Interviewer: How does a helical binder grip a patch of strands and loops that offers mostly small side chains, exposed backbone and a few acids? That is the problem posed by the C-terminal domain of a GreA/GreB transcription elongation factor from Rhodothermales.

The target sequence is: MSRGFKKEEAPEDPIVVPPRAPLPAGVPNYVTPRGEGLLRDELAALDAERSALSSGGGEETQRKREITAVGEKIRLLRQRLAQTQVVDPERQKPGVARFGAHVTLSAADGNTRSVQIVGVDEADAARGLVAFTSPIARAVSGKSVGDAVVLKAGGTEEHLVVMSVAYGEAPEA

The starting binder, a 67-residue miniprotein, is: SKEELEFALKVLKKNKGLSLEFQKIIFNNFKKIFEGIIDEIEELIKKGKVKEGWDKMIEYVEELLKQ

Predicted starting complex, target first:
């Protein structure tokens, strides 16, 4: 008697990893020098994780799934790196808000806020790091000190004035 | 200081003629400079007299720079 054991070869669920931060088609992946380093550090960490899983113990089915997931993360990151262009802050026009700029904006309520225009992988709203693809980065792009900015996001309209533009270091109060 | 007055004048002239919302932003950022006419400018803003508000602020800074 033979039981049909070869019929259970296909996995039930495909391995799904989160997509990376979206980047519009045809747009280079602009990064700061810090942002490039972070991407390369991430790749090194993923390579190390895959190596550790390949030589590790434990349940074979689970380990194989983890290796596949890390492999997919590496593939996505290498695709991102292939489109990456580092923007040197020293080559930016002083006083004009472009990629890499630290920009301080004033609002009607008297409050100010500071942002830095960075790559999509480096963005972190809590730290004031805004992607160059974001509405606020697009609204300030090309602006200089004293320029008026209208920010339209989420169905609202905010009026701002550029108070400072700097590269390389944050302005002191 | 003279540097602060010159900066304020640059920003005012750059934005002259813009809407009341931008006028409020700029007035509030430079409010210390306008201490001598705060009530007058606030009244113009309250009444929506946008052109007069820009003109008054610019004239005041220009007068301070002549000193």
């Amino acid at each position: 008697m033979s039981r049909g054991f070869k019929k259970e070869e296909a996995p039930e669920d495909p391995i799904v990893v989160p997509p990376r931060a979206p980047l519009p088609a045809g747009v280079p992946n602009y990064v700061t020098p810090r942002g490039e380093g972070l991407l390369r550090d991430e790749l090194a960490a993923l390579d190390a994780e895959r190596s550790a899983l390949s030589s590790g113990g434990g349940e074979e089915t689970q380990r194989k799934r983890e290796i596949t997931a890390v492999g997919e993360k590496i593939r996505l990151l290498r695709q991102r790196l292939a489109q990456t262009q580092v923007v040197d802050p020293e080559r930016q026009k002083p006083g004009v808000a472009r990629f890499g700029a630290h920009v301080t904006l004033s609002a009607a309520d008297g409050n100010t806020r500071s942002v830095q225009i960075v790559g999509v992988d480096e963005a972190d709203a809590a730290r004031g790091l805004v992607a160059f693809t974001s509405p606020i980065a697009r609204a300030v792009s090309g602006k200089s000190v004293g320029d008026a900015v209208v920010l339209k996001a989420g169905g609202t309209e905010e009026h701002l004035v550029v108070m400072s533009v700097a590269y390389g270091e944050a302005p002191e109060a | 200081s003279k540097e602060e007055l010159e900066f304020a004048l640059k920003v005012l002239k750059k934005n002259k003629g813009l809407s009341l919302e931008f006028q409020k932003i700029i007035f509030n950022n430079f409010k210390k400079i306008f201490e001598g006419i705060i009530d007058e400018i606030e009244e113009l803003i309250k009444k929506g007299k946008v052109k007069e508000g820009w003109d008054k602020m610019i004239e005041y800074v220009e007068e301070l720079l002549k000193q």

Designer: Every structure and outcome here is computed, and none has been checked by experiment. The binder's first helix lies along target residues Val145 to Asp147, and its second crosses the strands carrying Ser106 and Val161. All the target residues we discuss are numbered above 100. Each step is compared with the parent, the best design so far.

Interviewer: Binder Phe27, in the second helix, has no steady contact with the target. Does tyrosine in place of Phe27 make the binder stick better?

Designer: No, predicted binding stays roughly where it was, so the parent stands. Tyrosine makes no lasting contact either, which probably leaves its hydroxyl nothing to contribute.

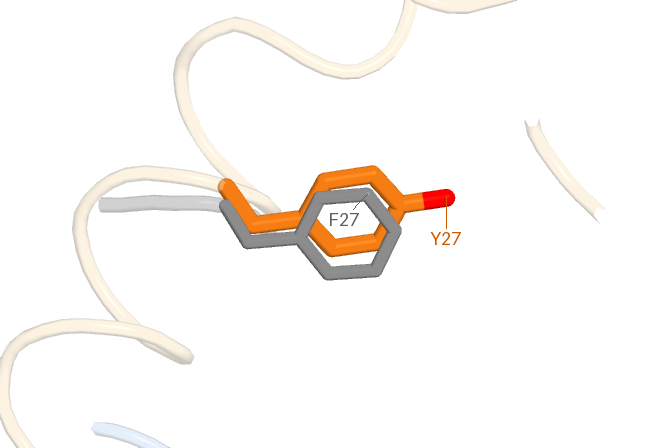
Tyrosine in place of Phe27, with the old side chain gray and the new one orange; target residues, blue in these close-ups, are too distant to appear here. In every panel, a dashed line is a polar contact in that particular model; the text goes by what most predictions agree on, which may be fewer bonds.

Interviewer: Phe7, in the first helix, rests against target Val145. Tell me what methionine in place of Phe7 does to affinity.

Designer: It leaves predicted affinity about unchanged, and we keep phenylalanine. Methionine only grazes Val145, suggesting that close packing there is not essential.

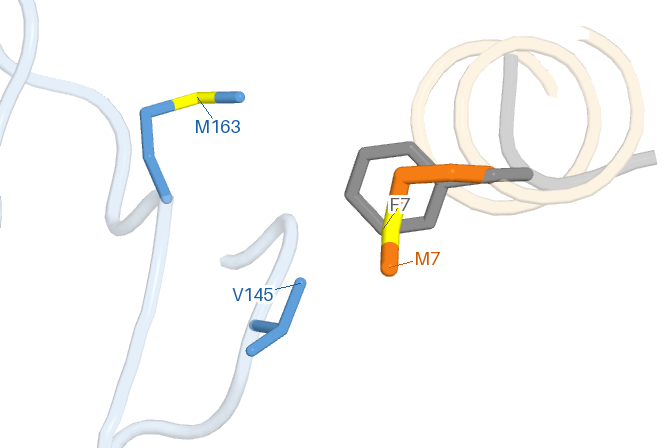
Methionine in place of Phe7, beside target Val145 and Met163.

Interviewer: Ile25, in the second helix, nestles against target Ser106, Ala107, Ala108, His159, Leu160 and Val161. Serine in place of Ile25: gain, loss, or wash?

Designer: A predicted loss. No reliable bound arrangement emerges. A small polar side chain presumably cannot cover the surface that isoleucine buries.

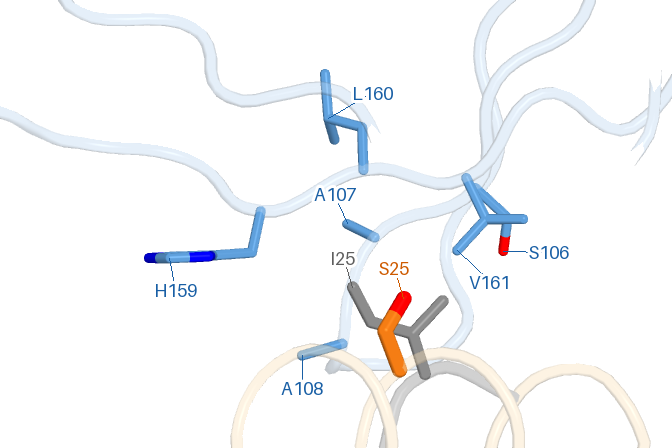
Serine in place of Ile25, with target Ser106 to Ala108 and His159 to Val161.

Interviewer: Back to the ring touching Val145. Which direction does binding move with tyrosine in place of Phe7?

Designer: Downward, in the prediction, and the binder's placement becomes uncertain. The added hydroxyl may be awkward to accommodate beside nonpolar groups.

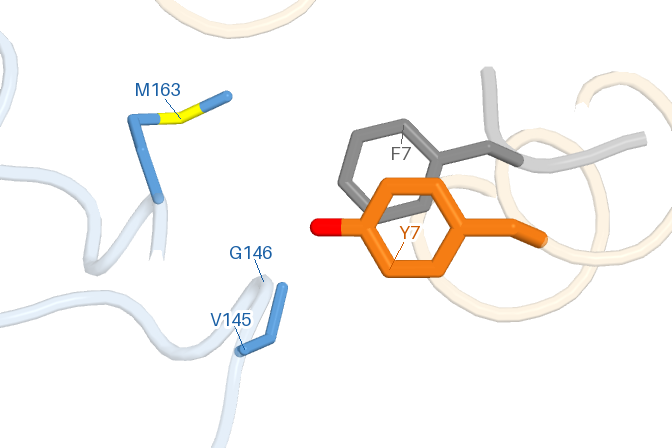
Tyrosine in place of Phe7, near target Val145, Gly146 and Met163.

Interviewer: Val11, in the first helix, sits against target Gly146. Is lysine in place of Val11 worth pursuing?

Designer: No, it is predicted to bind worse, with no dependable docking. Glycine lets a helix come close, and a long, charged side chain probably suits such close quarters poorly.

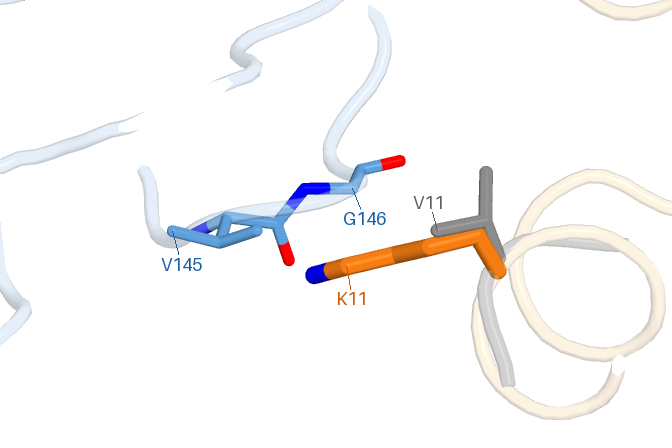
Lysine in place of Val11, laid onto the parent's pose near target Val145 and Gly146.

Interviewer: Leu18, in the binder's loop, brushes target Ala148. In the second helix, Phe22 covers Ala148, Val149, Val150 and His159, while Gln23 has no steady partner. With lysine in place of Leu18, isoleucine in place of Phe22 and leucine in place of Gln23, do we lose affinity?

Designer: No, we are predicted to gain it, and this becomes the parent. Lys18 and Leu23 make no stable target contact, and Ile22 just skims Ala148. The binder shifts: Lys14 gains a hydrogen bond to target Ser144, Asn29 packs against Ser106, and Ile25 trades Ala107 and Ala108 for Ala148, while Glu21 leaves His159. Removing the ring may let the helices settle differently, but no single mutation can be credited.

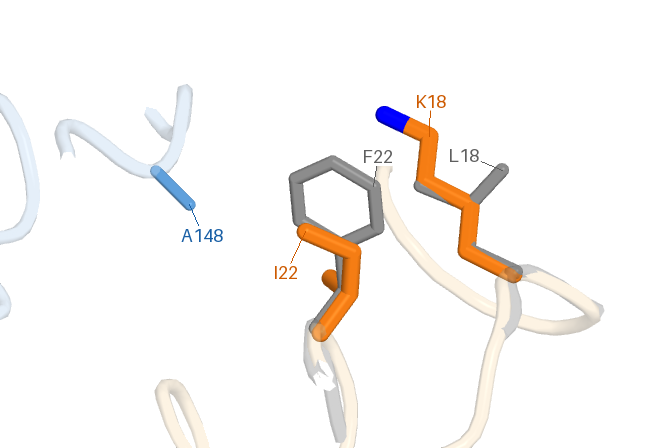
Isoleucine in place of Phe22 and lysine in place of Leu18, near target Ala148, with the old binder laid onto the new pose.

Interviewer: Val11 now touches target Gly146 and Val161. Does isoleucine in place of Val11 give a better grip?

Designer: Yes, it improves predicted binding and is carried forward. Ile11 lies against Val145 and Gly146, and the binder shifts again. Ile22 settles onto Ala148 and Val161, and Glu21 returns to His159. The bond to Ser144 goes, as do the contacts of Ile25 with Ala148 and Asn29 with Val161. The extra carbon likely improves the fit while keeping the side chain compact and nonpolar.

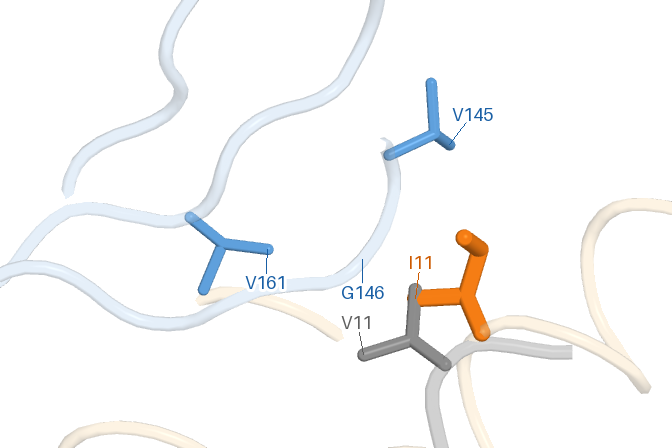
Isoleucine in place of Val11, with target Val145, Gly146 and Val161.

Interviewer: Asn29, in the second helix, hydrogen-bonds to target Ser106 and packs against both it and Met163. What does histidine in place of Asn29 do to affinity?

Designer: It raises predicted affinity greatly, giving a new parent. Histidine keeps the same partners and the hydrogen bond, while binder Phe7 and Phe30 lose touch with Met163. Its ring may fit that surface better, but the contacts alone do not explain so large a gain.

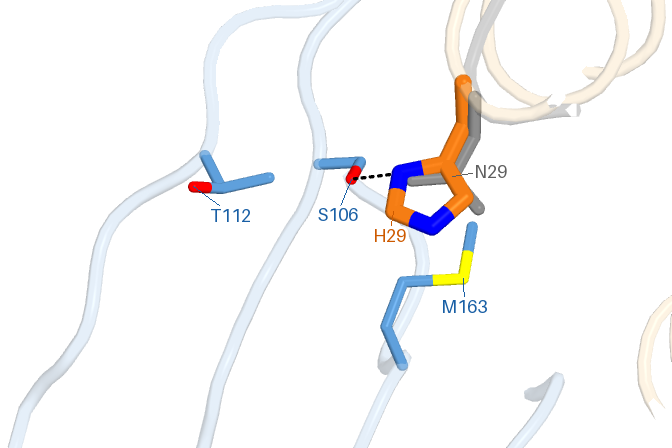
Histidine in place of Asn29, with target Ser106, Thr112 and Met163.

Interviewer: In this parent, Ile25 spans target Ser106 to Ala108 and His159 to Val161. Phenylalanine in place of Ile25: gain, loss, or wash?

Designer: A large predicted loss, with no convincing bound position. Phenylalanine is hydrophobic too, so the likely trouble is the size and shape of its ring.

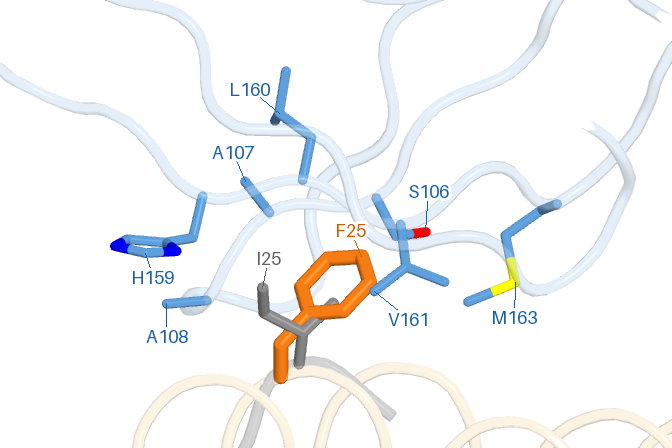
Phenylalanine in place of Ile25, laid onto the parent's pose by target Ser106 to Ala108, His159 to Val161 and Met163.

Interviewer: Glu21, in the second helix, leans on target His159. Where does binding move with serine in place of Glu21?

Designer: Nowhere much; the prediction stays flat, and the parent stays too. Serine still touches His159, and binder Asn28 picks up target Asp109. The glutamate's charge seems dispensable.

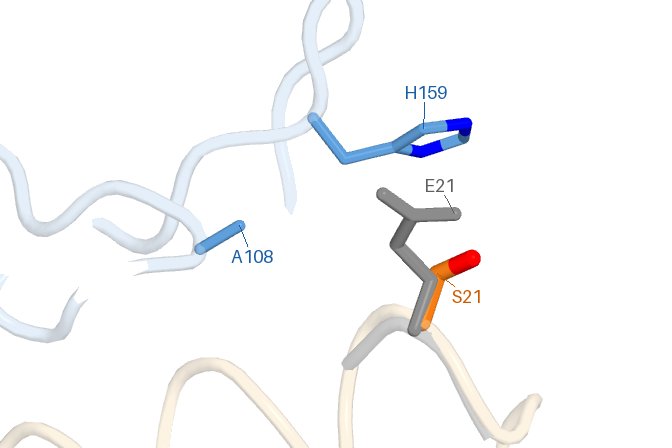
Serine in place of Glu21, near target Ala108 and His159.

Interviewer: In the first helix, Phe7 touches target Val145, and Ile11 touches Val145 and Gly146. Lys14 lies against Gly146, hydrogen-bonds to the Val145 backbone and forms a salt bridge with Asp147. Are leucine in place of Phe7, phenylalanine in place of Ile11 and glutamine in place of Lys14 worth pursuing together?

Designer: No, that variant is predicted to bind far worse. Leu7 loses steady contact, Phe11 extends its reach to Val161 and Met163, and Gln14 keeps the lysine's partners but meets Asp147 with a neutral hydrogen bond. Binder Lys10 bonds to the Val145 backbone, and His29 stops packing against Ser106. Crowding at position 11 or the lost charge pair could be responsible; this step cannot separate the mutations.

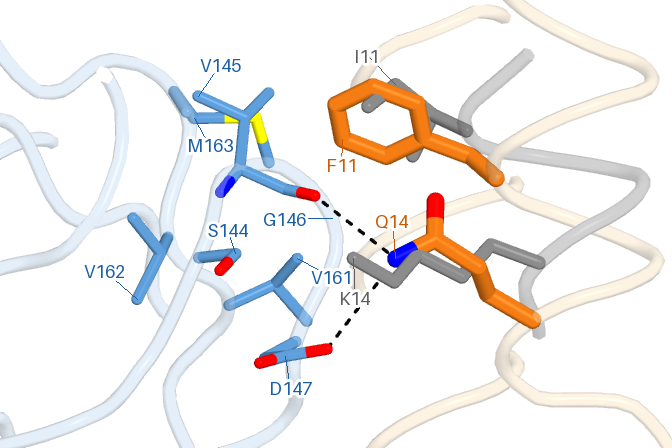
Glutamine in place of Lys14 and phenylalanine in place of Ile11, with target Ser144 to Asp147 and Val161 to Met163.

Interviewer: Ile11 meets target Val145 and Gly146, Ile22 meets Ala148 and Val161, and Ile25 occupies its patch between Ser106 and Val161. With valine in place of Ile11, arginine in place of Ile22 and tyrosine in place of Ile25, do we lose affinity?

Designer: Yes, predicted affinity falls sharply. The binder shifts, Val11 touches Gly146 and Val161, and Arg22 retains only Ala148. Tyr25 moves toward Ala148 and Val150 and hydrogen-bonds to the backbone of Val149 and Leu160. Phe7 leaves Val145 for Ser106 and Met163, Glu21 leaves His159, and Asn28 loses its bond to Ala108. The new hydrogen bonds apparently cannot repay the disrupted packing, though the blame cannot be assigned to one mutation.

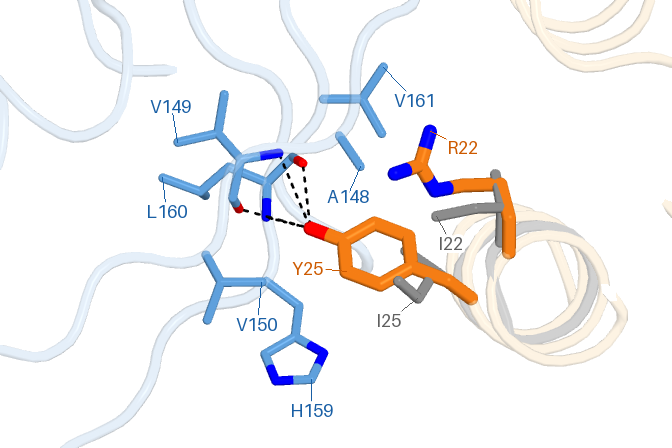
Tyrosine in place of Ile25 and arginine in place of Ile22, by target Ala148 to Val150 and His159 to Val161, with the old binder laid onto the new pose.

Interviewer: Phe7 still rests on target Val145. In the present parent, does tyrosine in place of Phe7 help the binder stick?

Designer: No, it makes predicted binding worse here too. Tyrosine gives up Val145 and hydrogen-bonds to the backbone of target Met163. That bond may not repay the cost of taking a hydroxyl away from water.

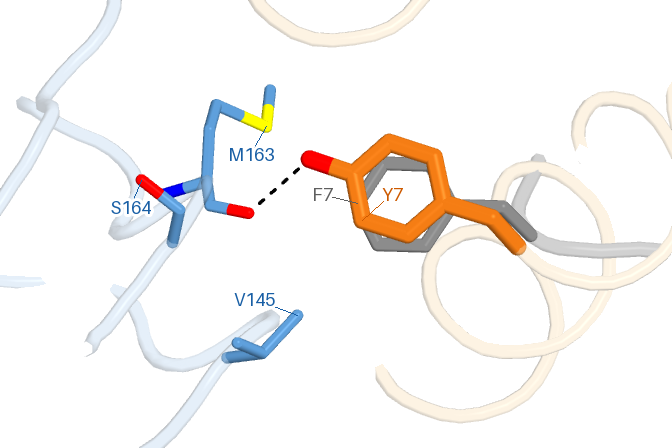
Tyrosine in place of Phe7, with target Val145, Met163 and Ser164.

Interviewer: Ile25 again, against Ser106 to Ala108 and His159 to Val161. Tell me what histidine in place of Ile25 does to affinity.

Designer: It lowers predicted affinity steeply, and no trustworthy complex results. A polar ring probably matches neither the shape nor the largely nonpolar character of this patch.

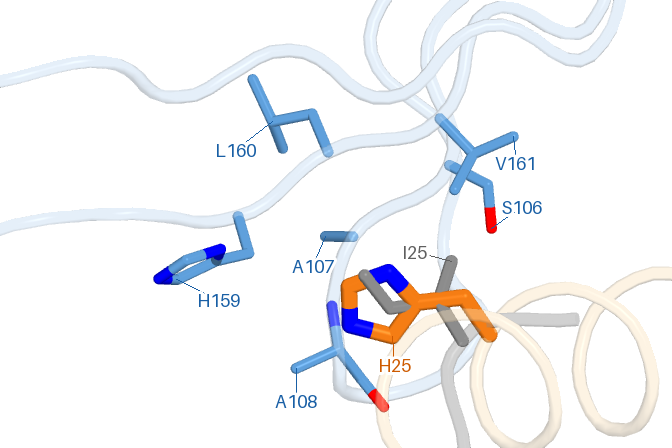
Histidine in place of Ile25, with target Ser106 to Ala108 and His159 to Val161.

Interviewer: On that same patch, is leucine in place of Ile25 a gain, loss, or wash?

Designer: A predicted loss, milder than with the rings. Leucine keeps isoleucine's contacts except His159, which Ile22 takes up while leaving Ala148. Since the two are isomers, branching next to the backbone appears to matter.

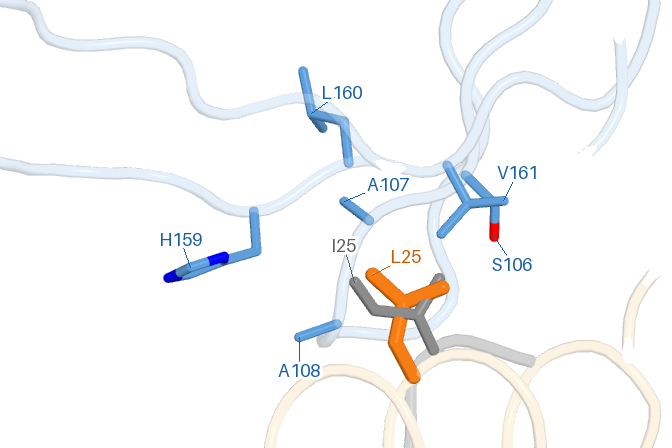
Leucine in place of Ile25, with target Ser106 to Ala108 and His159 to Val161.

Interviewer: Asn28, in the second helix, hydrogen-bonds to the backbone of target Ala108. Which way does binding go with aspartate in place of Asn28?

Designer: It stays about flat in the prediction, so asparagine remains. Aspartate loses that bond and sits against the like-charged target Asp109, while Ile25 slips off Ala108 and Leu160. That sounds costly, and the contacts do not explain why it is tolerated.

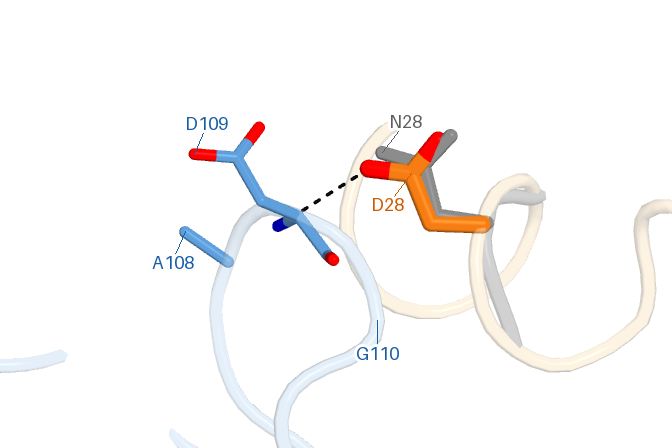
Aspartate in place of Asn28, near target Ala108, Asp109 and Gly110.

Interviewer: Which design comes out best overall?

Designer: The one carrying Ile11, Lys18, Ile22, Leu23 and His29. It is predicted to bind far better than the start, with a confidently modelled interface.

Its sequence is: SKEELEFALKILKKNKGKSLEILKIIFNHFKKIFEGIIDEIEELIKKGKVKEGWDKMIEYVEELLKQ

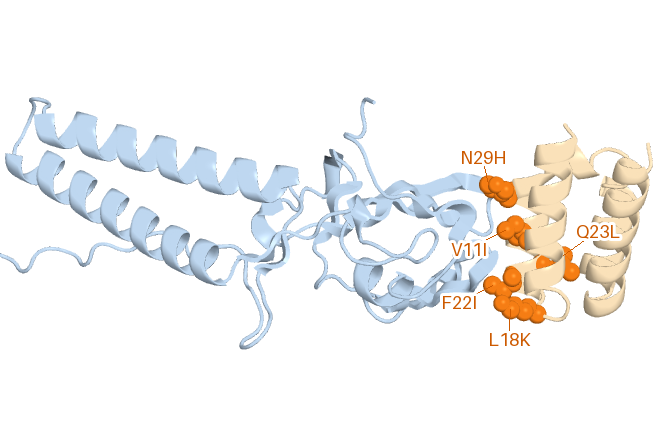
The whole final complex, with the target pale blue, the binder pale orange and side chains that differ from the start as orange spheres.

Interviewer: What does this target want from a binder?

Designer: The predictions favor compact, branched hydrophobic side chains at the center: Ile25 across the strands, Ile11 against target Val145 and Gly146, and Ile22 and Ile26 by Val161, though the last two are not tested individually. They strongly favor histidine at position 29, against Ser106 and Met163. Binder Lys14 and Asn15 bond to the target backbone, with Lys14 also pairing with Asp147, but their separate worth is unknown. Position 7 accepts phenylalanine or methionine, and positions 21, 27 and 28 tolerate the changes tried. The predictions argue against tyrosine at 7, lysine at 11, and serine, rings or even leucine at 25.